The starting design was an 84-residue minibinder modelled against the lysine N-acyltransferase MbtK from Actinomycetes. All structures and outcomes were computed, not measured, and each effect came from comparing predicted interfaces.

Target sequence: MTTEPTRPAVDHRAPDGARHEQAVPGFGTVAIRPLDPAGDAEVVHRWVDDERARFWGMVGRSREQVRETYEFVDSLDTHHAYLVLRDGEPAALLQTYLPEHDPLGEHYPVQDGDLGLHLLVAPAAGPLRHGHTQALVNTLLGFVFADPYVRRAVAEPDVRNERSVARLRASGFEIGPVLELAEKHAQLVHLTRERFFAGTGV

Starting binder sequence: MSREAQRKLLRALIQFVLYGGRVVREGRRVYLSQQDESVFNELLAALAKYGVPFEVLPPDLEERAWYVVISLDDYRRILGPPPA

A model of the two together, with the target as the first chain:
Amino acid sequence: MTTEPTRPAVDHRAPDGARHEQAVPGFGTVAIRPLDPAGDAEVVHRWVDDERARFWGMVGRSREQVRETYEFVDSLDTHHAYLVLRDGEPAALLQTYLPEHDPLGEHYPVQDGDLGLHLLVAPAAGPLRHGHTQALVNTLLGFVFADPYVRRAVAEPDVRNERSVARLRASGFEIGPVLELAEKHAQLVHLTRERFFAGTGV
Amino acid sequence: MSREAQRKLLRALIQFVLYGGRVVREGRRVYLSQQDESVFNELLAALAKYGVPFEVLPPDLEERAWYVVISLDDYRRILGPPPA
Repeated sequence: MTTEPTRPAVDHRAPDGARHEQAVPGFGTVAIRPLDPAGDAEVVHRWVDDERARFWGMVGRSREQVRETYEFVDSLDTHHAYLVLRDGEPAALLQTYLPEHDPLGEHYPVQDGDLGLHLLVAPAAGPLRHGHTQALVNTLLGFVFADPYVRRAVAEPDVRNERSVARLRASGFEIGPVLELAEKHAQLVHLTRERFFAGTGV
Repeated sequence: MSREAQRKLLRALIQFVLYGGRVVREGRRVYLSQQDESVFNELLAALAKYGVPFEVLPPDLEERAWYVVISLDDYRRILGPPPA
């Protein structure tokens, strides 16, 4: 094999975050870019200040408070927020983090190559389209695992958030222990790189 | 600041923001405010334990808000790069 060093196309440990664009057959073009705390505050506020997003924990916060929260996240080297767009329209908020530098890391044995995830899919104005949430989640997992150093994706939805738990299971996440965090009882779930790629048939 | 202290302080600050804490920079001072007194006191305990100088301001009893100030230099040290 060639001796030239190769930087990964995606590096979730880089302080500036990552970018991605992918045409997804039958779904649309997905774009992923770092969240702009000021420029995206209006759309994010609309999503998080909605009872359907109560488990995200930001119902009742002002647009200014949303901007401040994501400016704080943007100031971290270990946590990244991304706006996800489908065909140019905002569709989701993805956060990645290094669990050893997050409160979660005090509650389970963090492994090398773990990457933590939080995903908020934009609340639908009407009935969900067939398979669209799953296609979006699978695309975002492809982005997560595009970094070769990521060996396992980890998520920790509130146990009461049955929809999120079911969605993650449908994407191949395995159920771990329930963790008692300061703000919630969290269902730890995890998905190995190997399992993800085995599930895609590639 | 030791790697352990930085890690513990960073986790405390992240938890502070997760519970609705606000971070406002004004010049060389960083104002940290919280409406949950227990969460606020946990941050103070972490600051004290790891030797970060801080100034507690009078609370706003009407808004039920507690305030602490740390230097921008210390704030940046807490946020510093992840360990190798």

The binder lay against the target mainly through its first helix. Binder residues L13, I14 and V17 gathered around target F72, while K8 and R11 formed salt bridges with target E106. Further along, binder L18 made a backbone hydrogen bond to target R61, and Y19 reached target A182 and E183. From the binder's first strand, R22 paired with target E68. Each variant was compared with the parent sequence, meaning the best design at that point.

The first variant, I14V, shortened a helix 1 side chain that rested against target F72, L76, H79 and P103. Its affinity was estimated to be close to that of the parent sequence, which was retained. Valine lost L76 but kept the other partners, suggesting that a slightly smaller branched residue could still fill this mostly hydrophobic site.

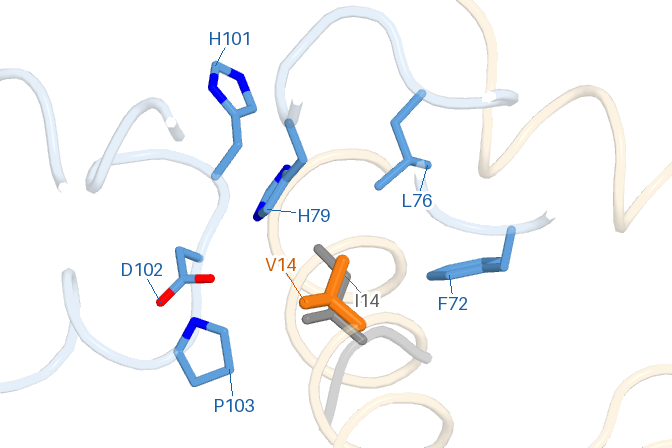
Close-up of I14V near target F72, L76, H79 and P103, with the old side chain in gray, the new one in orange and target residues in blue. Throughout, dashed lines are the polar contacts of just the one model drawn; the text counts only contacts that most of the models share.

V17D put an acid in place of the helix 1 valine that touched target F72. Introducing it lowered predicted affinity sharply, and it was set aside. The variant could not be placed on the target with confidence. A carboxylate is costly to strip of water and was probably a poor neighbor for the phenyl ring.

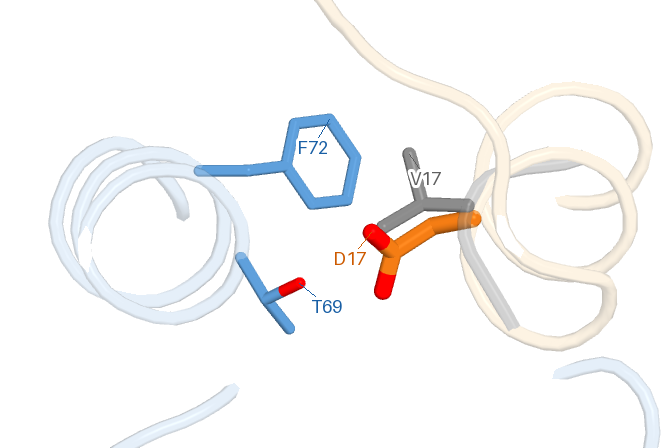
V17D laid onto the parent's pose, beside target T69 and F72.

I14A cut the binder side chain facing target F72, L76, H79 and P103 down to a methyl group. Modelled target engagement was greatly reduced relative to the parent sequence, which stayed in place. No reliable binding arrangement emerged. Since valine had been tolerated, alanine likely left too little hydrophobic bulk to cover the site.

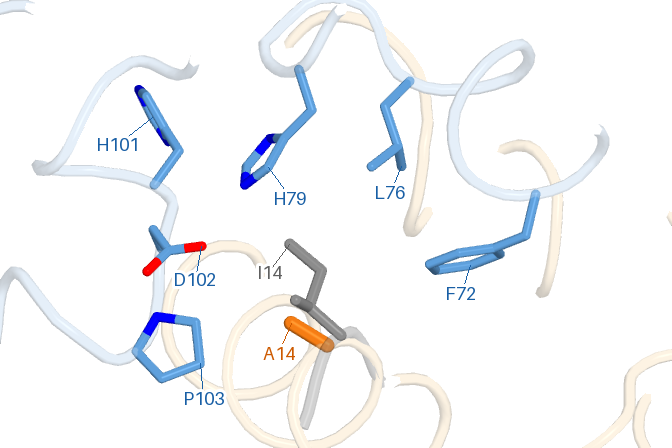
I14A laid onto the parent's pose, among target F72, L76, H79 and P103.

R11K+V17Y changed two helix 1 residues. Binder R11 had hydrogen-bonded to the backbone of target E100 and D102 and paired with E106, while V17 had leaned on target F72. Incorporating both mutations was predicted to reduce affinity severely, and neither was kept. The complex was too uncertain to read contacts from. Tyrosine may have crowded F72, but its effect could not be separated from that of the lysine.

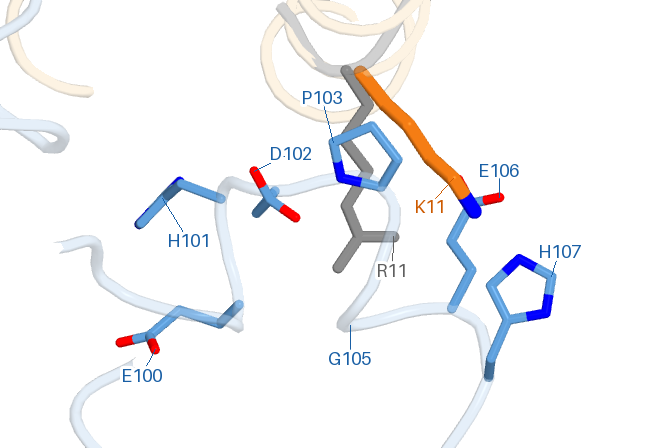
R11K from the R11K+V17Y variant, laid onto the parent's pose near target E100, D102 and E106.

R11L removed the charge and hydrogen-bond donors with which the binder's arginine held target E100, D102 and E106. This variant's estimated affinity was about equal to that of the parent sequence, so the parent was unchanged. Leucine lay along target H101, D102, P103 and E106, and binder R7 picked up a salt bridge to E106. The new packing and the substitute ion pair plausibly offset what was lost.

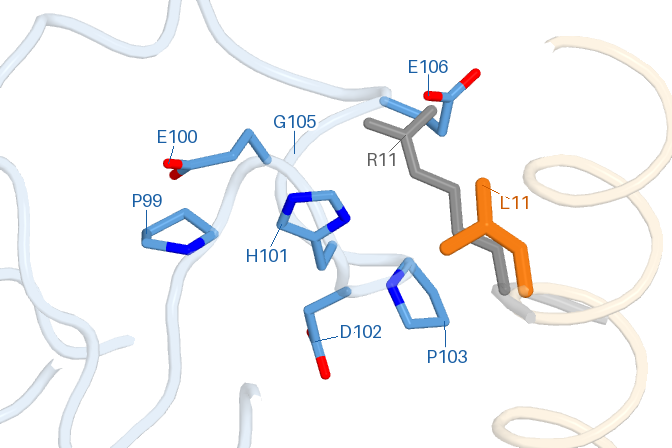
R11L beside target E100, H101, D102, P103 and E106.

R7T replaced a helix 1 arginine that, in the parent, only grazed target E100 and H101. Introducing it left predicted affinity about where it was, and it was not carried forward. Threonine made the same marginal approach, so this side chain appeared to contribute little while binder R11 was present.

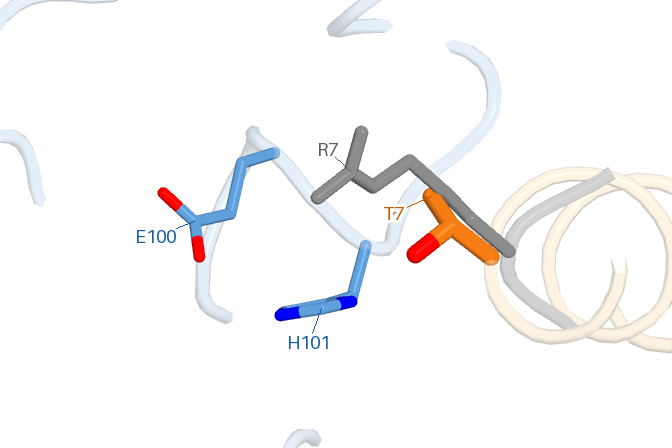
R7T near target E100 and H101.

R22M put a neutral side chain on strand 1, where the binder's arginine had lain against target Q65 and formed a salt bridge with E68. Computed engagement fell far below that of the parent sequence, and R22 was retained. No dependable pose was obtained. Methionine is long and flexible but cannot form an ion pair, which suggested that positive charge mattered opposite this acidic target helix.

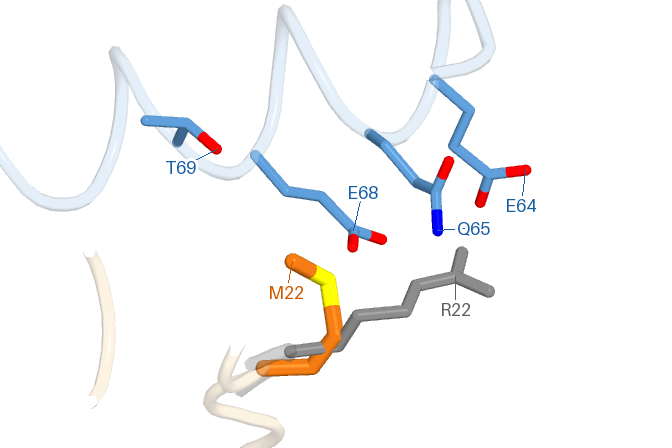
R22M facing target E64, Q65, E68 and T69.

I14F+V17Y placed aromatic rings at two binder positions touching target F72, with I14 also reaching target L76, H79 and P103. Incorporating the pair was predicted to weaken binding greatly, and it was dropped. The binder had no well-defined placement. The rings may have been too large for the space around F72, although neither was tested alone.

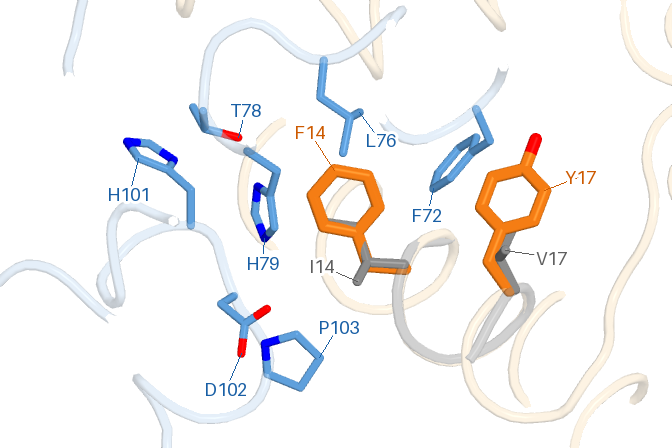
I14F+V17Y laid onto the parent's pose, around target F72, L76, H79 and P103.

L18R changed a helix 1 leucine whose contact had been a backbone hydrogen bond to target R61. The variant's affinity was estimated to be far higher than that of the parent sequence, and it became the new parent. R18 formed a salt bridge with target D102, and binder R11 gained packing against target P103. This polar patch probably suited a charged side chain better than leucine, though the gain need not have come from the salt bridge itself.

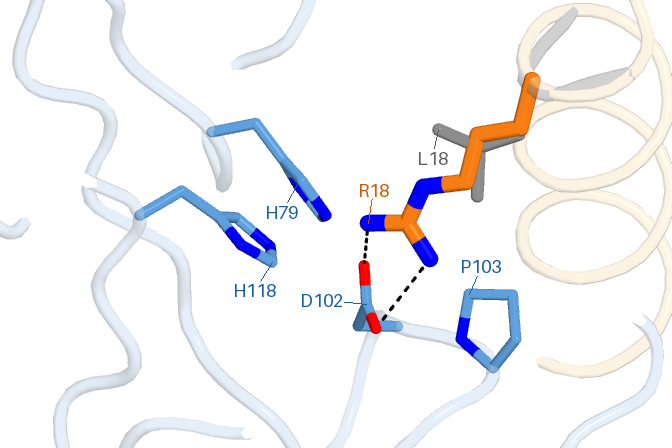
L18R among target H79, D102, P103 and H118.

P81K altered a loop near the binder's C terminus, where proline had just brushed target D77. Introducing it raised predicted affinity, and it joined L18R in the parent sequence. Lysine formed a salt bridge with D77 and a hydrogen bond to the backbone of target S75. Its reach likely gave the binder an extra attachment outside the main helix.

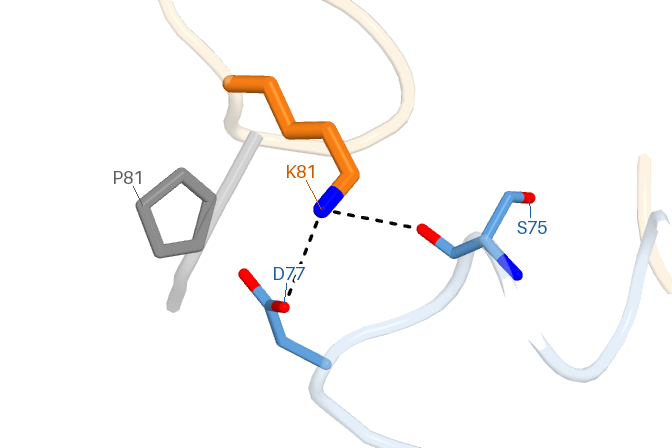
P81K near target S75 and D77, with the old binder laid onto the new pose.

R18H+Y75A replaced the binder arginine paired with target D102, along with a helix 3 tyrosine that skimmed target F72 and S75. Modelled engagement was much weaker than for the parent sequence, and the pair was discarded. H18 made a backbone hydrogen bond to target R61 and both hydrogen-bonded to and rested on target E183, but the D102 bridge was gone. A75 had no consistent contact. Either the mostly neutral histidine or the loss of the tyrosine could have been responsible.

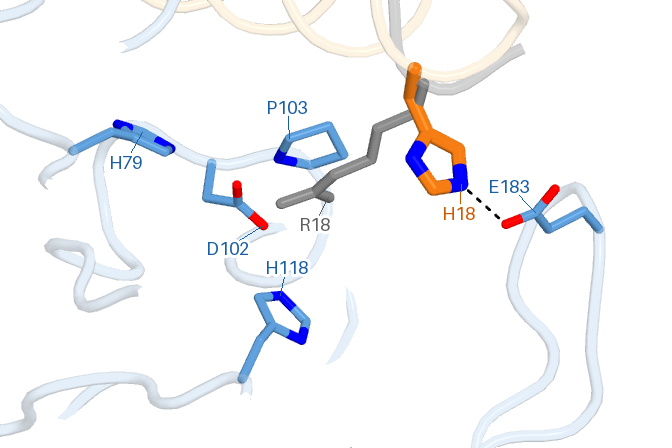
R18H from the R18H+Y75A variant, near target H79, D102, H118 and E183.

R11K+Y75T changed the same peripheral tyrosine together with binder R11, which by then touched target E100, D102, P103, G105 and E106. Incorporating them was not expected to alter affinity appreciably, and the parent sequence stood. Lysine kept the E106 salt bridge and the E100 backbone hydrogen bond but lost the one to D102, while T75 made no lasting contact. This tolerance pointed toward V17Y and R18H as the likelier causes in the earlier pairs involving these positions, without proving either.

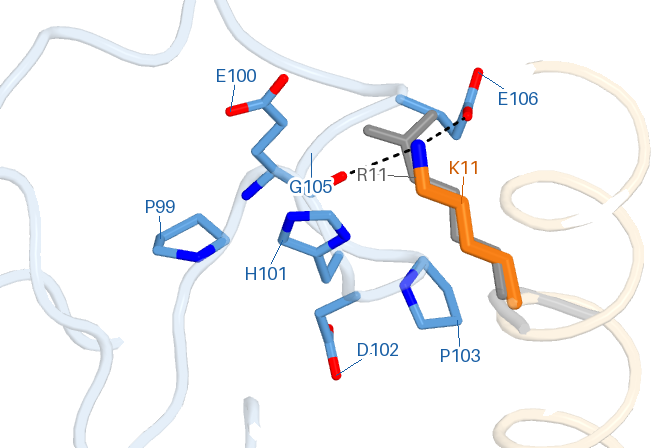
R11K from the R11K+Y75T variant, beside target E100, H101, D102, P103 and E106.

L10W+Y19D enlarged a helix 1 leucine at the fringe of target L76, T78 and H101. It also replaced binder Y19, which had packed against target A182 and E183 and hydrogen-bonded to their backbone. Affinity was estimated to be far lower than that of the parent sequence, and the variant was not kept. W10 settled against L76 and T78, and binder Q15 against A182, but D19 sat close to the negative charge of E183. Repulsion and the lost tyrosine contacts offered a likely explanation, though a cost from tryptophan could not be excluded.

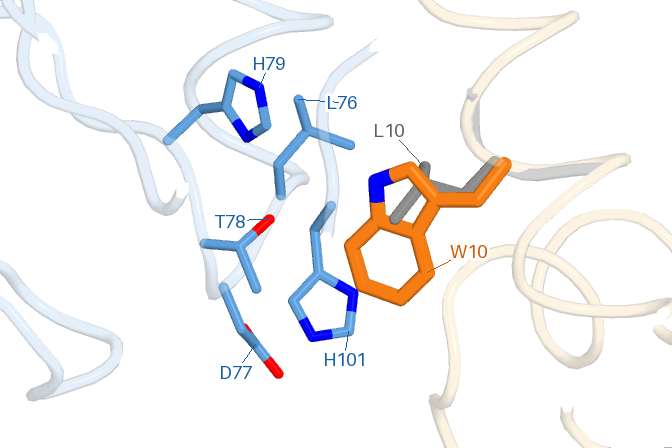
L10W from the L10W+Y19D variant, near target L76, T78 and H101.

R11L+V24R exchanged the binder arginine that held target E100, D102 and E106, and added a charge at a strand 1 position with no stable target contact. Introducing the pair increased predicted affinity, and both mutations entered the parent sequence. L11 packed along target H101, D102, P103 and E106, binder R7 again bridged to E106, and binder I14 lost contact with target H79. R24 found no steady partner. The contacts did not explain the gain, and because R11L had been neutral on a different parent, neither mutation could be credited alone.

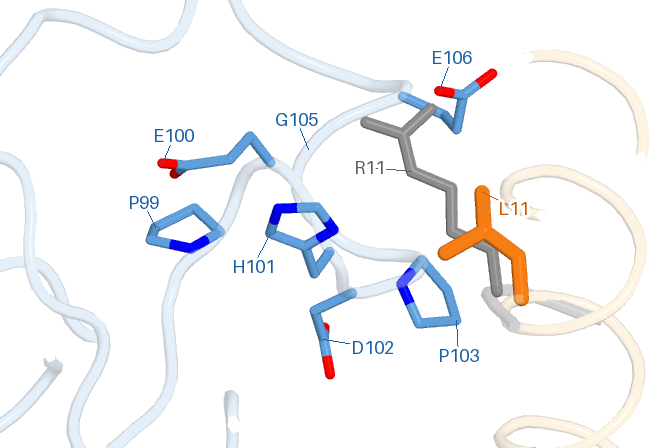
R11L from the R11L+V24R variant, beside target H101, D102, P103 and E106.

L10V trimmed a helix 1 residue in light contact with target L76 and H101. Computed engagement was comparable to that of the parent sequence, so L10 remained. Valine only brushed L76, consistent with a position at the edge of the interface.

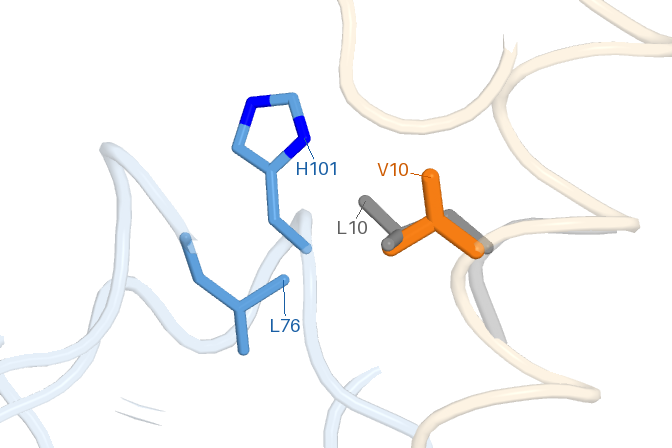
L10V near target L76 and H101.

R18D reversed the charge of the binder residue paired with target D102. Incorporating it was predicted to leave affinity essentially unchanged, and the parent sequence kept R18. Aspartate lost the salt bridge and made only a glancing contact with target R61. The bridge therefore seemed dispensable in this background, and the earlier gain may have owed more to replacing leucine with a charged residue than to the sign of that charge.

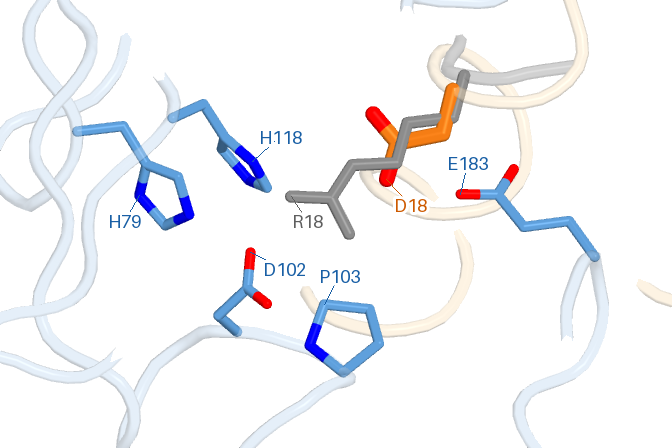
R18D among target H79, D102, P103, H118 and E183.

K81H replaced the binder loop lysine that bonded to target D77 and the backbone of S75. The variant's affinity was estimated to be similar to that of the parent sequence, and it was not adopted. Histidine preserved the S75 hydrogen bond without the salt bridge. That bond, or simply the removal of proline, may have mattered more than the charge.

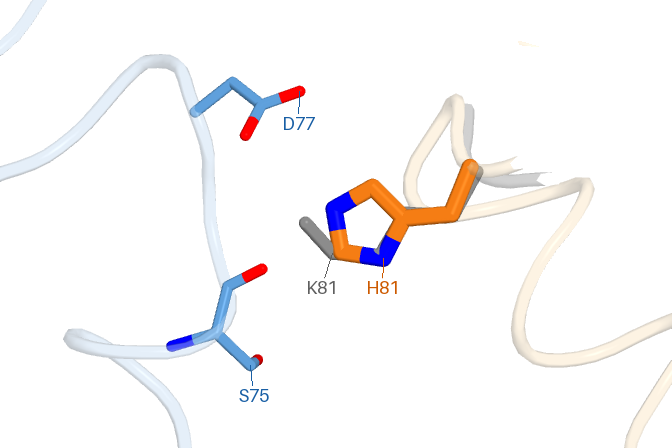
K81H near target S75 and D77.

The best design overall carried R11L+L18R+V24R+P81K. Its interface was confidently modelled, and its predicted binding ranked far above that of the starting design.

Final binder sequence: MSREAQRKLLLALIQFVRYGGRVRREGRRVYLSQQDESVFNELLAALAKYGVPFEVLPPDLEERAWYVVISLDDYRRILGKPPA

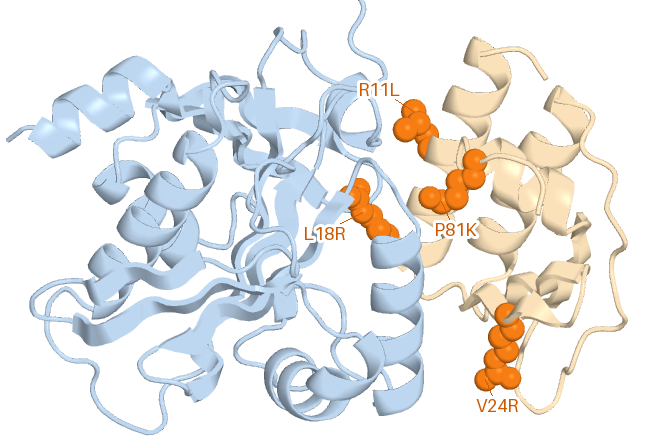
The whole final complex, with the target in pale blue, the binder in pale orange and the side chains that differ from the start as orange spheres.

Taken together, the predictions favored a helix presenting medium-sized aliphatic side chains to target F72 from binder positions 13, 14 and 17, with either isoleucine or valine at 14. Around this core they favored arginine at binder position 22, facing target E64 and E68, and tyrosine at 19, against the backbone of target A182 and E183. Binder position 11 accepted arginine, lysine or leucine, and with leucine there, binder R7 joined K8 in pairing with target E106. Position 18 fared best with a charged residue, aspartate matching arginine in the final background, and position 81 with a side chain able to hydrogen-bond to the backbone of target S75.

The predictions argued against alanine at binder position 14, an acid at 17 and loss of the charge at 22. Aromatic rings at 14 and 17, histidine at 18 and an acid at 19 also looked worth avoiding, although that evidence came only from paired mutations.